# A minibinder on the strand edge of a thioesterase

The binder covers an exposed β-strand edge of a thioesterase from a Rhodospirillaceae bacterium, together with the neighbouring helix and loops.

Target: MIEQKPIKVDLGMRVEPEWIDYNGHMNVAYYLLAFDKVVDEFNNKLGLGPNYKKDTNKTTFALESHIVWIKEMLLGERINFTIQLLDHDKKRIHLFITMLHNEGNIEVATYEVLSMHIDLTTKKSCAFPEKIQKKIETIMNNQRNINRPKLSGSKIAIRRQKFSN

Starting binder, 91 residues: DRIRRYRRDARIDLGGRDLRVEIEAVIDRERREASARLRVYDPRFPGGRPYIFSMVGLNVDPDEIEDFFRRAISALLDKLEDYAKLVERLQ

Predicted complex (target, then binder):
């Protein structure tokens, strides 16, 4: 059995001087900013970036998010990430992102987000283009057997129709 | 008090608009854990749903919990202001 792993993301990111609070620790606001950059990179890889929005007037919009703050970070420390695609359907993407400290890959925070594809002209949700759906499915197939993260929020989910007995 | 739970409704000024926010929080001083859930009711969000932000701080110093939450909530509200401006431009 081939072991599947989350996508590794290295943006060359370090804790910047502007991110430090009075106590010398990375302010929680910059944890959120860093996670937003990772989501942007994921969307760009799928073809859902700024040019897509310009060309189609469609974008993704976060519906729910959950952050877990685990450890403090200090000035100059390196930040890396992993991305796990937890779920998807025709119009939604459910991501789990882990922030990692230094070479030890120590988990310092996690970010779980459910996003929806929105047509800005109609102001309604819409299906992803087929080419983008295929890219999402490829990622899912490469990650299908990864255990669900321990720190994921059980209340964030894509709900699907079920038969009642 | 080992575990404290509270819930309140608040009004916030977000991008010049008066919005309703529901806040729920749980503080467990012995486990050094704190969690919060915010629901922001903004008709500018697609689909008419509230924006939901939740967070958990692990290993949080009990003496710093209030300050930690204050800073985290402020950061969330800044993010929502950016989103509100984007949604507003769609009208």
């Amino acid at each position: 059995m081939i072991e599947q792993k989350p996508i590794k993301v290295d943006l060359g990111m370090r804790v910047e001087p502007e991110w430090i609070d009075y106590n010398g620790h990375m302010n929680v606001a910059y944890y959120l900013l860093a996670f937003d950059k990772v989501v942007d990179e994921f969307n760009n890889k799928l073809g859902l970036g700024p040019n897509y929005k310009k060309d189609t007037n469609k974008t993704t919009f976060a519906l729910e998010s959950h952050i877990v703050w685990i450890k403090e970070m200090l000035l100059g420390e390196r930040i890396n990430f992993t991305i796990q695609l937890l779920d998807h359907d025709k119009k939604r993407i459910h991501l789990f992102i882990t922030m990692l400290h230094n070479e030890g890959n120590i988990e310092v925070a996690t970010y779980e987000v459910l996003s929806m594809h929105i047509d800005l002209t109609t102001k309604k949700s819409c299906a992803f283009p087929e080419k983008i759906q295929k890219k999402i499915e490829t990622i899912m197939n490469n990650q299908r057997n990864i255990n669900r993260p321990k720190l994921s929020g059980s209340k964030i989910a894509i709900r699907r129709q079920k038969f009642s007995n | 008090d080992r575990i404290r739970r509270y819930r309140r409704d608040a009004r916030i000024d977000l991008g010049g608009r008066d919005l309703r926010v529901e806040i729920e929080a749980v503080i467990d001083r012995e486990r050094r854990e704190a969690s919060a859930r915010l629901r922001v009711y903004d008709p500018r969000f697609p689909g008419g749903r509230p924006y939901i932000f939740s967070m958990v701080g692990l290993n949080v110093d009990p003496d710093e919990i209030e300050d930690f939450f204050r800073r985290a909530i402020s950061a969330l509200l800044d993010k929502l202001e950016d989103y509100a401006k984007l949604v507003e431009r769609l009208q």

The binder's fourth strand pairs with target Ser65, Ile67 and Trp69. The loop before that strand reaches target Phe61, and the binder's helix runs from target Asp21 towards Leu120. All structures and outcomes here are computed predictions, not measurements. Each candidate carries mutations in the binder and is compared with the template, the best design so far.

## Around target Phe61 and Leu120

Consider Phe45Leu, Arg49Tyr, Leu76Lys and Leu90Pro together. Phe45 rests on target Phe61, Arg49 grazes target Leu63 and Glu64, Leu76 grazes target Leu32, and Leu90 contacts target Leu120 and Lys123. Predicted affinity is lowered. The binder shifts, and Tyr49 packs on target Leu63, but Pro90 holds neither of the leucine's partners. That loss may contribute, though no mutation is isolated.

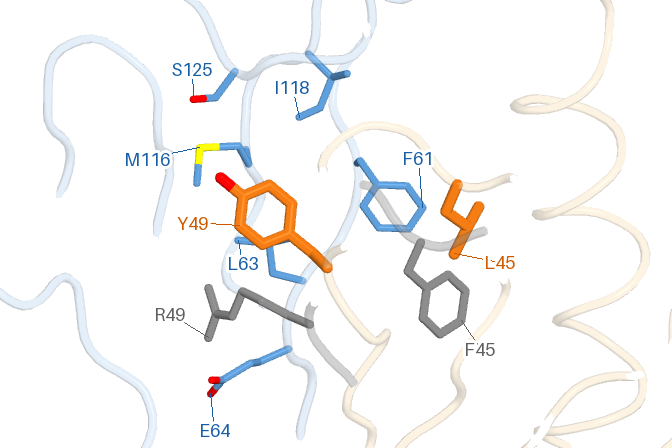
Arg49Tyr and Phe45Leu near target Phe61, Leu63 and Glu64, with old side chains gray, new ones orange and target residues blue. Only one of the repeated predictions is pictured each time, with dashes for its possible hydrogen bonds; only those that persist from model to model count as bonds in the text.

The strand mutation Tyr51Val replaces a ring lying on target Ala62 and Leu63. It strengthens predicted binding and enters the template. The binder resettles with Val51 against target Phe61, while binder Arg71 loses its salt bridge to target Asp21. A compact, β-branched side chain probably suits both the strand and this hydrophobic patch.

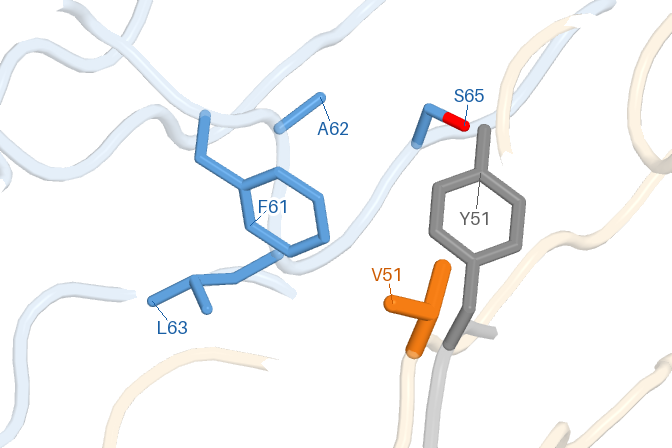
Tyr51Val beside target Phe61, Ala62 and Leu63.

Under Leu90Gly, which removes a side chain packed on target Leu120, predicted affinity falls sharply. The model no longer places the binder reliably. Glycine gives up the hydrophobic contact and may also fray the end of the helix.

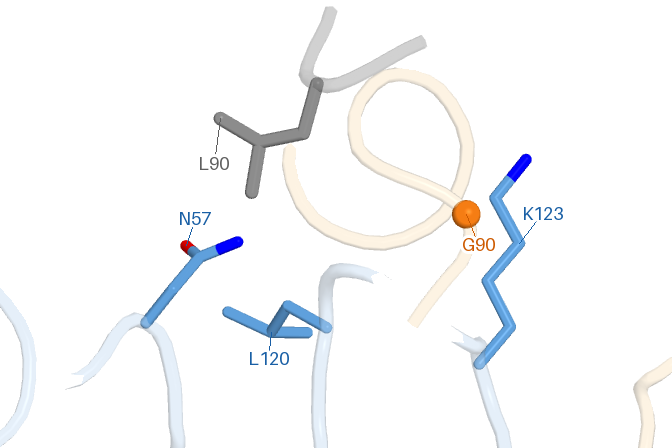
Leu90Gly, overlaid on the template's pose, near target Leu120 and Lys123.

Take Pro46Leu, in the loop where proline touches target Phe61 and Ile118. Predicted affinity is greatly lowered, and no dependable complex emerges. Leucine is also hydrophobic, so the trouble may lie in its bulk or in the loop's shape.

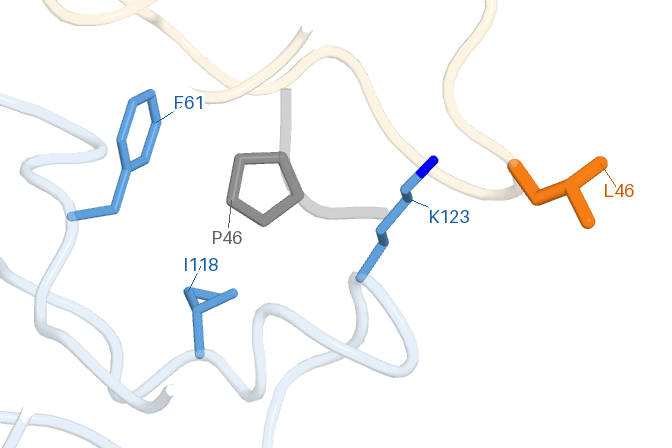
Pro46Leu, overlaid on the template's pose, near target Phe61 and Ile118.

Pro46Ser changes the same proline, alongside Ala75Val, where the helix meets target Ala29. The pair greatly weakens predicted binding, leaving the binder's position uncertain. A looser loop or a crowded helix contact could be responsible.

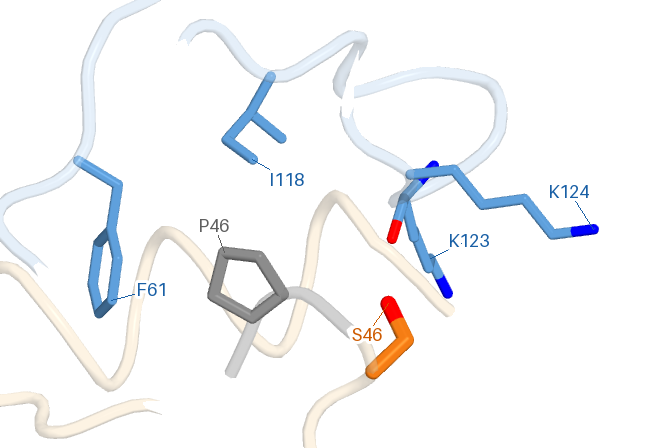
Pro46Ser, overlaid on the template's pose, near target Phe61, Ile118 and Lys123.

With Val51Ala, which trims the side chain on target Phe61, predicted affinity drops steeply. No convincing arrangement is found. Alanine is probably too short for the patch, and it favors strands less than valine does.

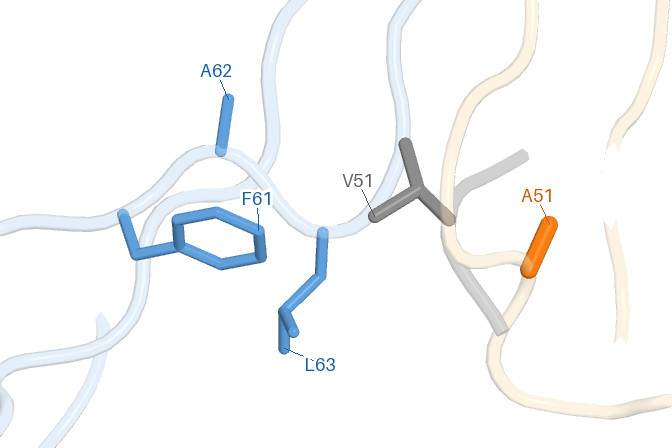
Val51Ala, overlaid on the template's pose, beside target Phe61, Ala62 and Leu63.

## Along the paired strands

Consider Leu58Gln. The leucine packs on target Val68 and Ile70, and its backbone bonds to target Trp69. Predicted affinity is much lower. Glutamine keeps all of these contacts, but the binder shifts, and its Val51, Val56 and Phe68 lose target Phe61, Val68 and Val28, respectively. A polar amide is probably a poor cover for greasy neighbours.

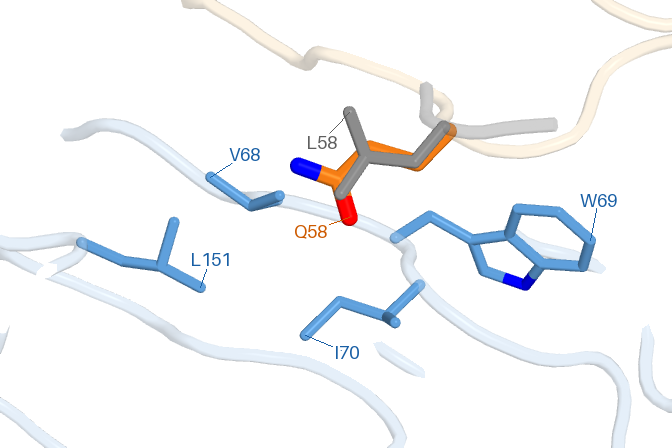
Leu58Gln beside target Val68, Trp69 and Ile70.

Mid-strand, Ser54Ala alters a residue that hydrogen-bonds to target His66 and pairs through its backbone with target Ser65 and Ile67. It weakens predicted binding severely, and the docking becomes unreliable. Only a hydroxyl is removed, which suggests that its bond to the histidine helps hold the strands in register.

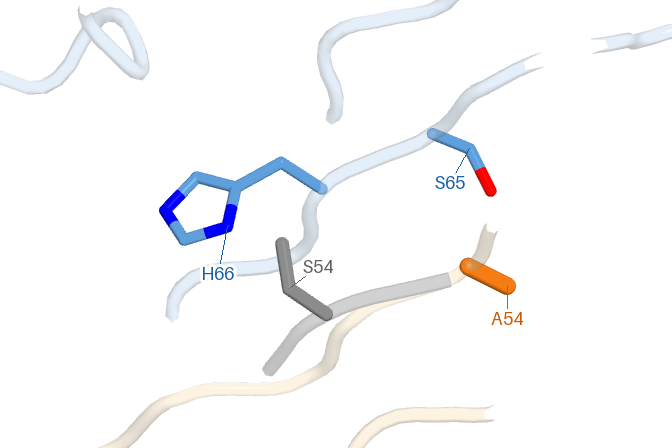
Ser54Ala, overlaid on the template's pose, beside target Ser65 and His66.

## The helix face and the flanking loop

Under Arg71Gln, at a helix position lying on target Asn27 and Val28, predicted affinity moves upward, and the mutation is kept. Gln71 retains that packing and hydrogen-bonds to target Asp21 and the backbone of target Val28. The shorter amide seems to fit these polar groups better. The binder also shifts, taking its Pro46 off target Phe61 and Ile118.

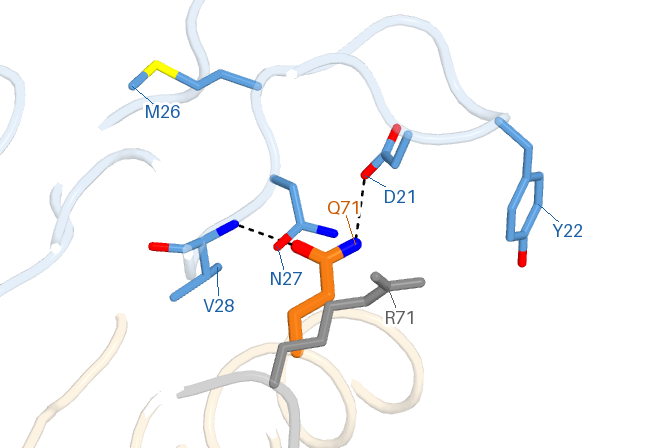
Arg71Gln among target Asp21, Asn27 and Val28.

Now take Arg8Leu, Phe45Tyr, Val87Ala and Leu90Arg. Of the old residues, only Phe45 makes steady contact in this template, with target Phe61, Leu63 and Ile118. Predicted affinity is greatly lowered, and the binder cannot be placed with confidence. A tyrosine hydroxyl may be unwelcome in that hydrophobic patch, but the other mutations could matter as much.

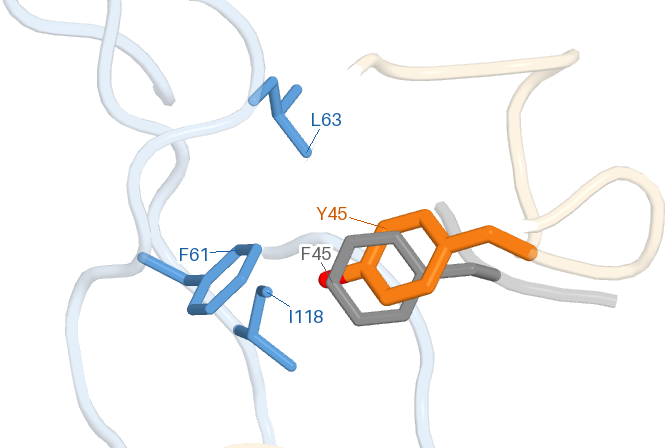
Phe45Tyr, overlaid on the template's pose, near target Phe61, Leu63 and Ile118.

Arg49Gln replaces a positive charge close to target Arg159, and comes with Val87Leu, at a position without steady target contact. The pair strengthens predicted binding and is carried forward. Neither new residue holds the target, but binder Pro46 regains target Ile118 and binder Lys79 bonds to target Tyr111. Relief of charge repulsion is plausible, though Leu87 may contribute indirectly.

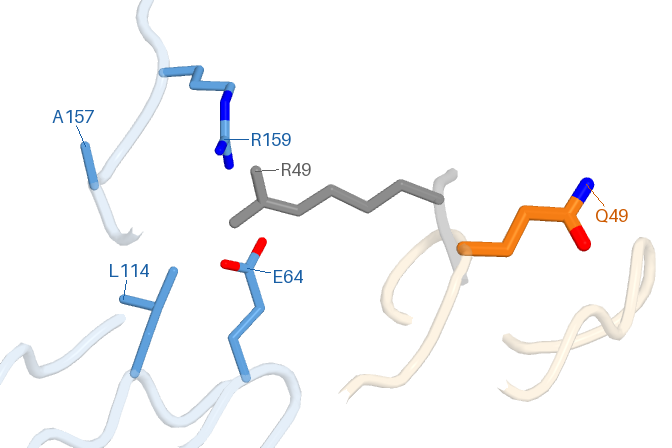
Arg49Gln near target Glu64 and Arg159.

Phe68Val, Ala75Val, Tyr83Val and Gln91Phe all fall in or just past the helix. Phe68 covers target Val28 and Trp69, Ala75 meets target Ala29, Tyr83 lies on target Phe61, and Gln91 brushes target Lys123. Under these mutations, predicted affinity falls a long way. Val75 adds target Leu32, but Val68 only grazes target Val28, and Val83 and Phe91 make no lasting contact. Losing two aromatic contacts is a likely cost, and valine is a poor helix former.

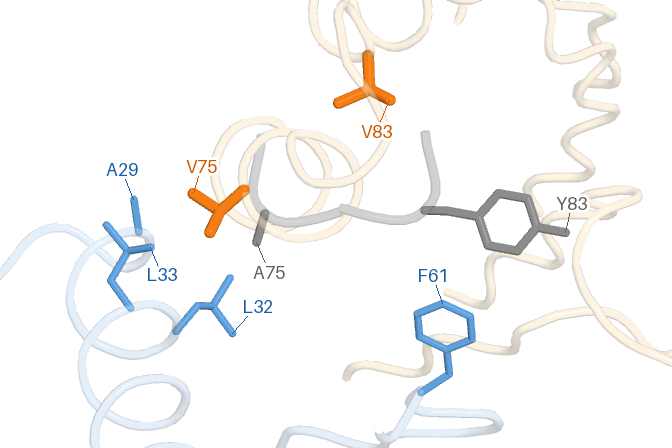
Ala75Val and Tyr83Val with target Ala29, Leu32 and Phe61.

## The strand and its adjoining loops

Consider Gly15Tyr, Pro46Asn, Val56Arg and Glu64Arg. Gly15 has no steady partner, Pro46 touches target Ile118, Lys123 and Lys124, Val56 packs on target His66 and Val68, and binder Glu64 lies against target Asn23. Predicted affinity is raised, and all four join the template.

Arg64 forms a salt bridge with target Asp21, packs on target Asn23 and hydrogen-bonds to target His25. Arg56 keeps only the backbone pairing, Asn46 meets target Leu63, and Tyr15 stays uninvolved. The charge reversal near the aspartate is an attractive explanation, but it is not tested alone. Proline at 46 is evidently replaceable in this setting.

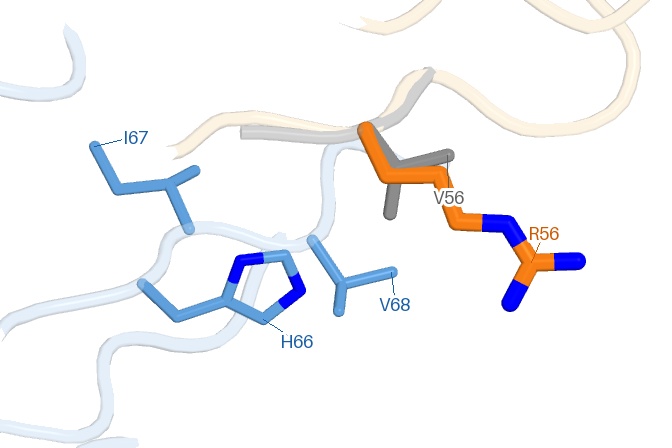
Val56Arg beside target His66, Ile67 and Val68.

The strand mutation Val51Ile enlarges a side chain touching target Phe61 and Leu63. It leaves predicted binding about the same, so valine stays. Ile51 packs only on target Phe61, and its extra carbon appears to be tolerated without adding anything.

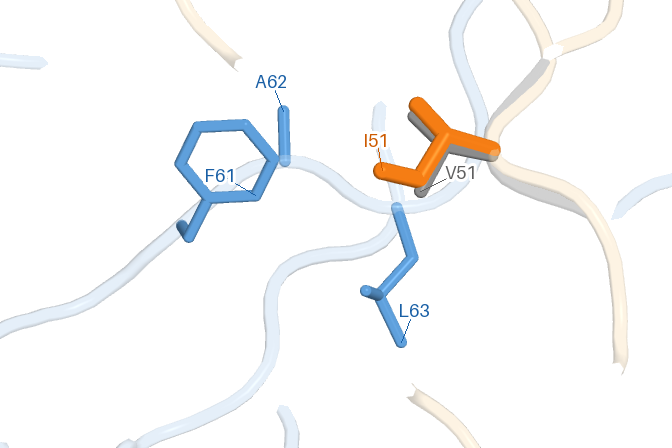
Val51Ile beside target Phe61, Ala62 and Leu63.

Phe45Tyr, Arg56His, Gln71Asn and Lys79Asp come together. Phe45 packs on target Leu63 and Ile118, Arg56 pairs with the target strand, and Gln71 bonds to target Asp21 and Val28. Lys79 contacts target Leu32 and Tyr111 and forms a salt bridge with target Asp36. Under this set, predicted affinity drops sharply. His56 preserves the pairing, but Tyr45 disengages, the shorter Asn71 loses the hydrogen bonds, and Asp79 puts negative charge beside target Asp36. Any of these could contribute.

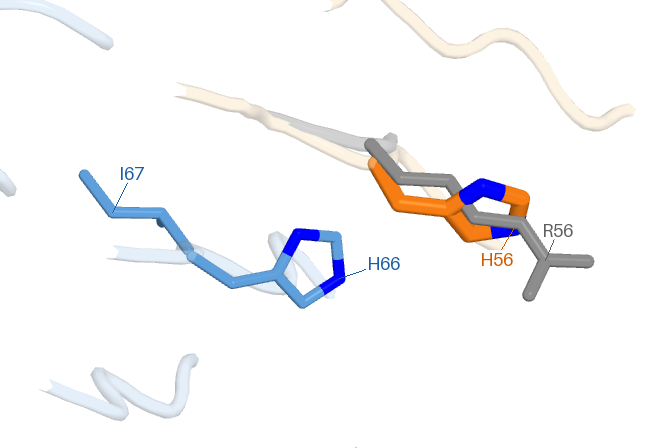
Arg56His beside target His66 and Ile67.

## What this surface asks of a binder

The best design carries Gly15Tyr, Pro46Asn, Arg49Gln, Tyr51Val, Val56Arg, Glu64Arg, Arg71Gln and Val87Leu. It is predicted to bind far better than the starting design, with a confidently modelled interface.

Final binder: DRIRRYRRDARIDLYGRDLRVEIEAVIDRERREASARLRVYDPRFNGGQPVIFSMRGLNVDPDRIEDFFRQAISALLDKLEDYAKLLERLQ

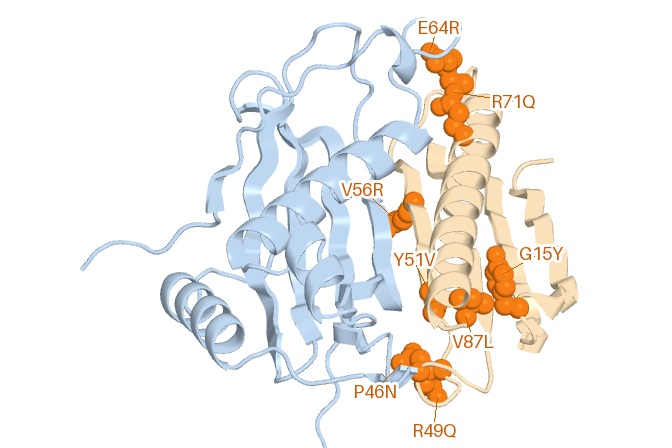
The final complex, with the target pale blue, the binder pale orange and side chains that differ from the start as orange spheres.

The predictions favor a binder strand, residues 52 to 58, paired with the target's edge from Leu63 to Trp69. Single mutations support serine at binder position 54 for target His66, leucine at 58 for target Val68, and valine or isoleucine at 51 for target Phe61. They also support glutamine at 71 for target Asp21 and Val28, and leucine at 90 for target Leu120.

Grouped mutations suggest, less firmly, keeping the binder's aromatic Phe45, Phe68 and Tyr83 on the hydrophobic patches. They also point to positive residues at 64 and 79, facing target Asp21 and Asp36, and a neutral one at 49, near target Arg159.

The predictions disfavor alanine at 51 or 54, tyrosine at 51, leucine at 46, glutamine at 58 and glycine at 90. Like charges facing each other across the interface also look best avoided.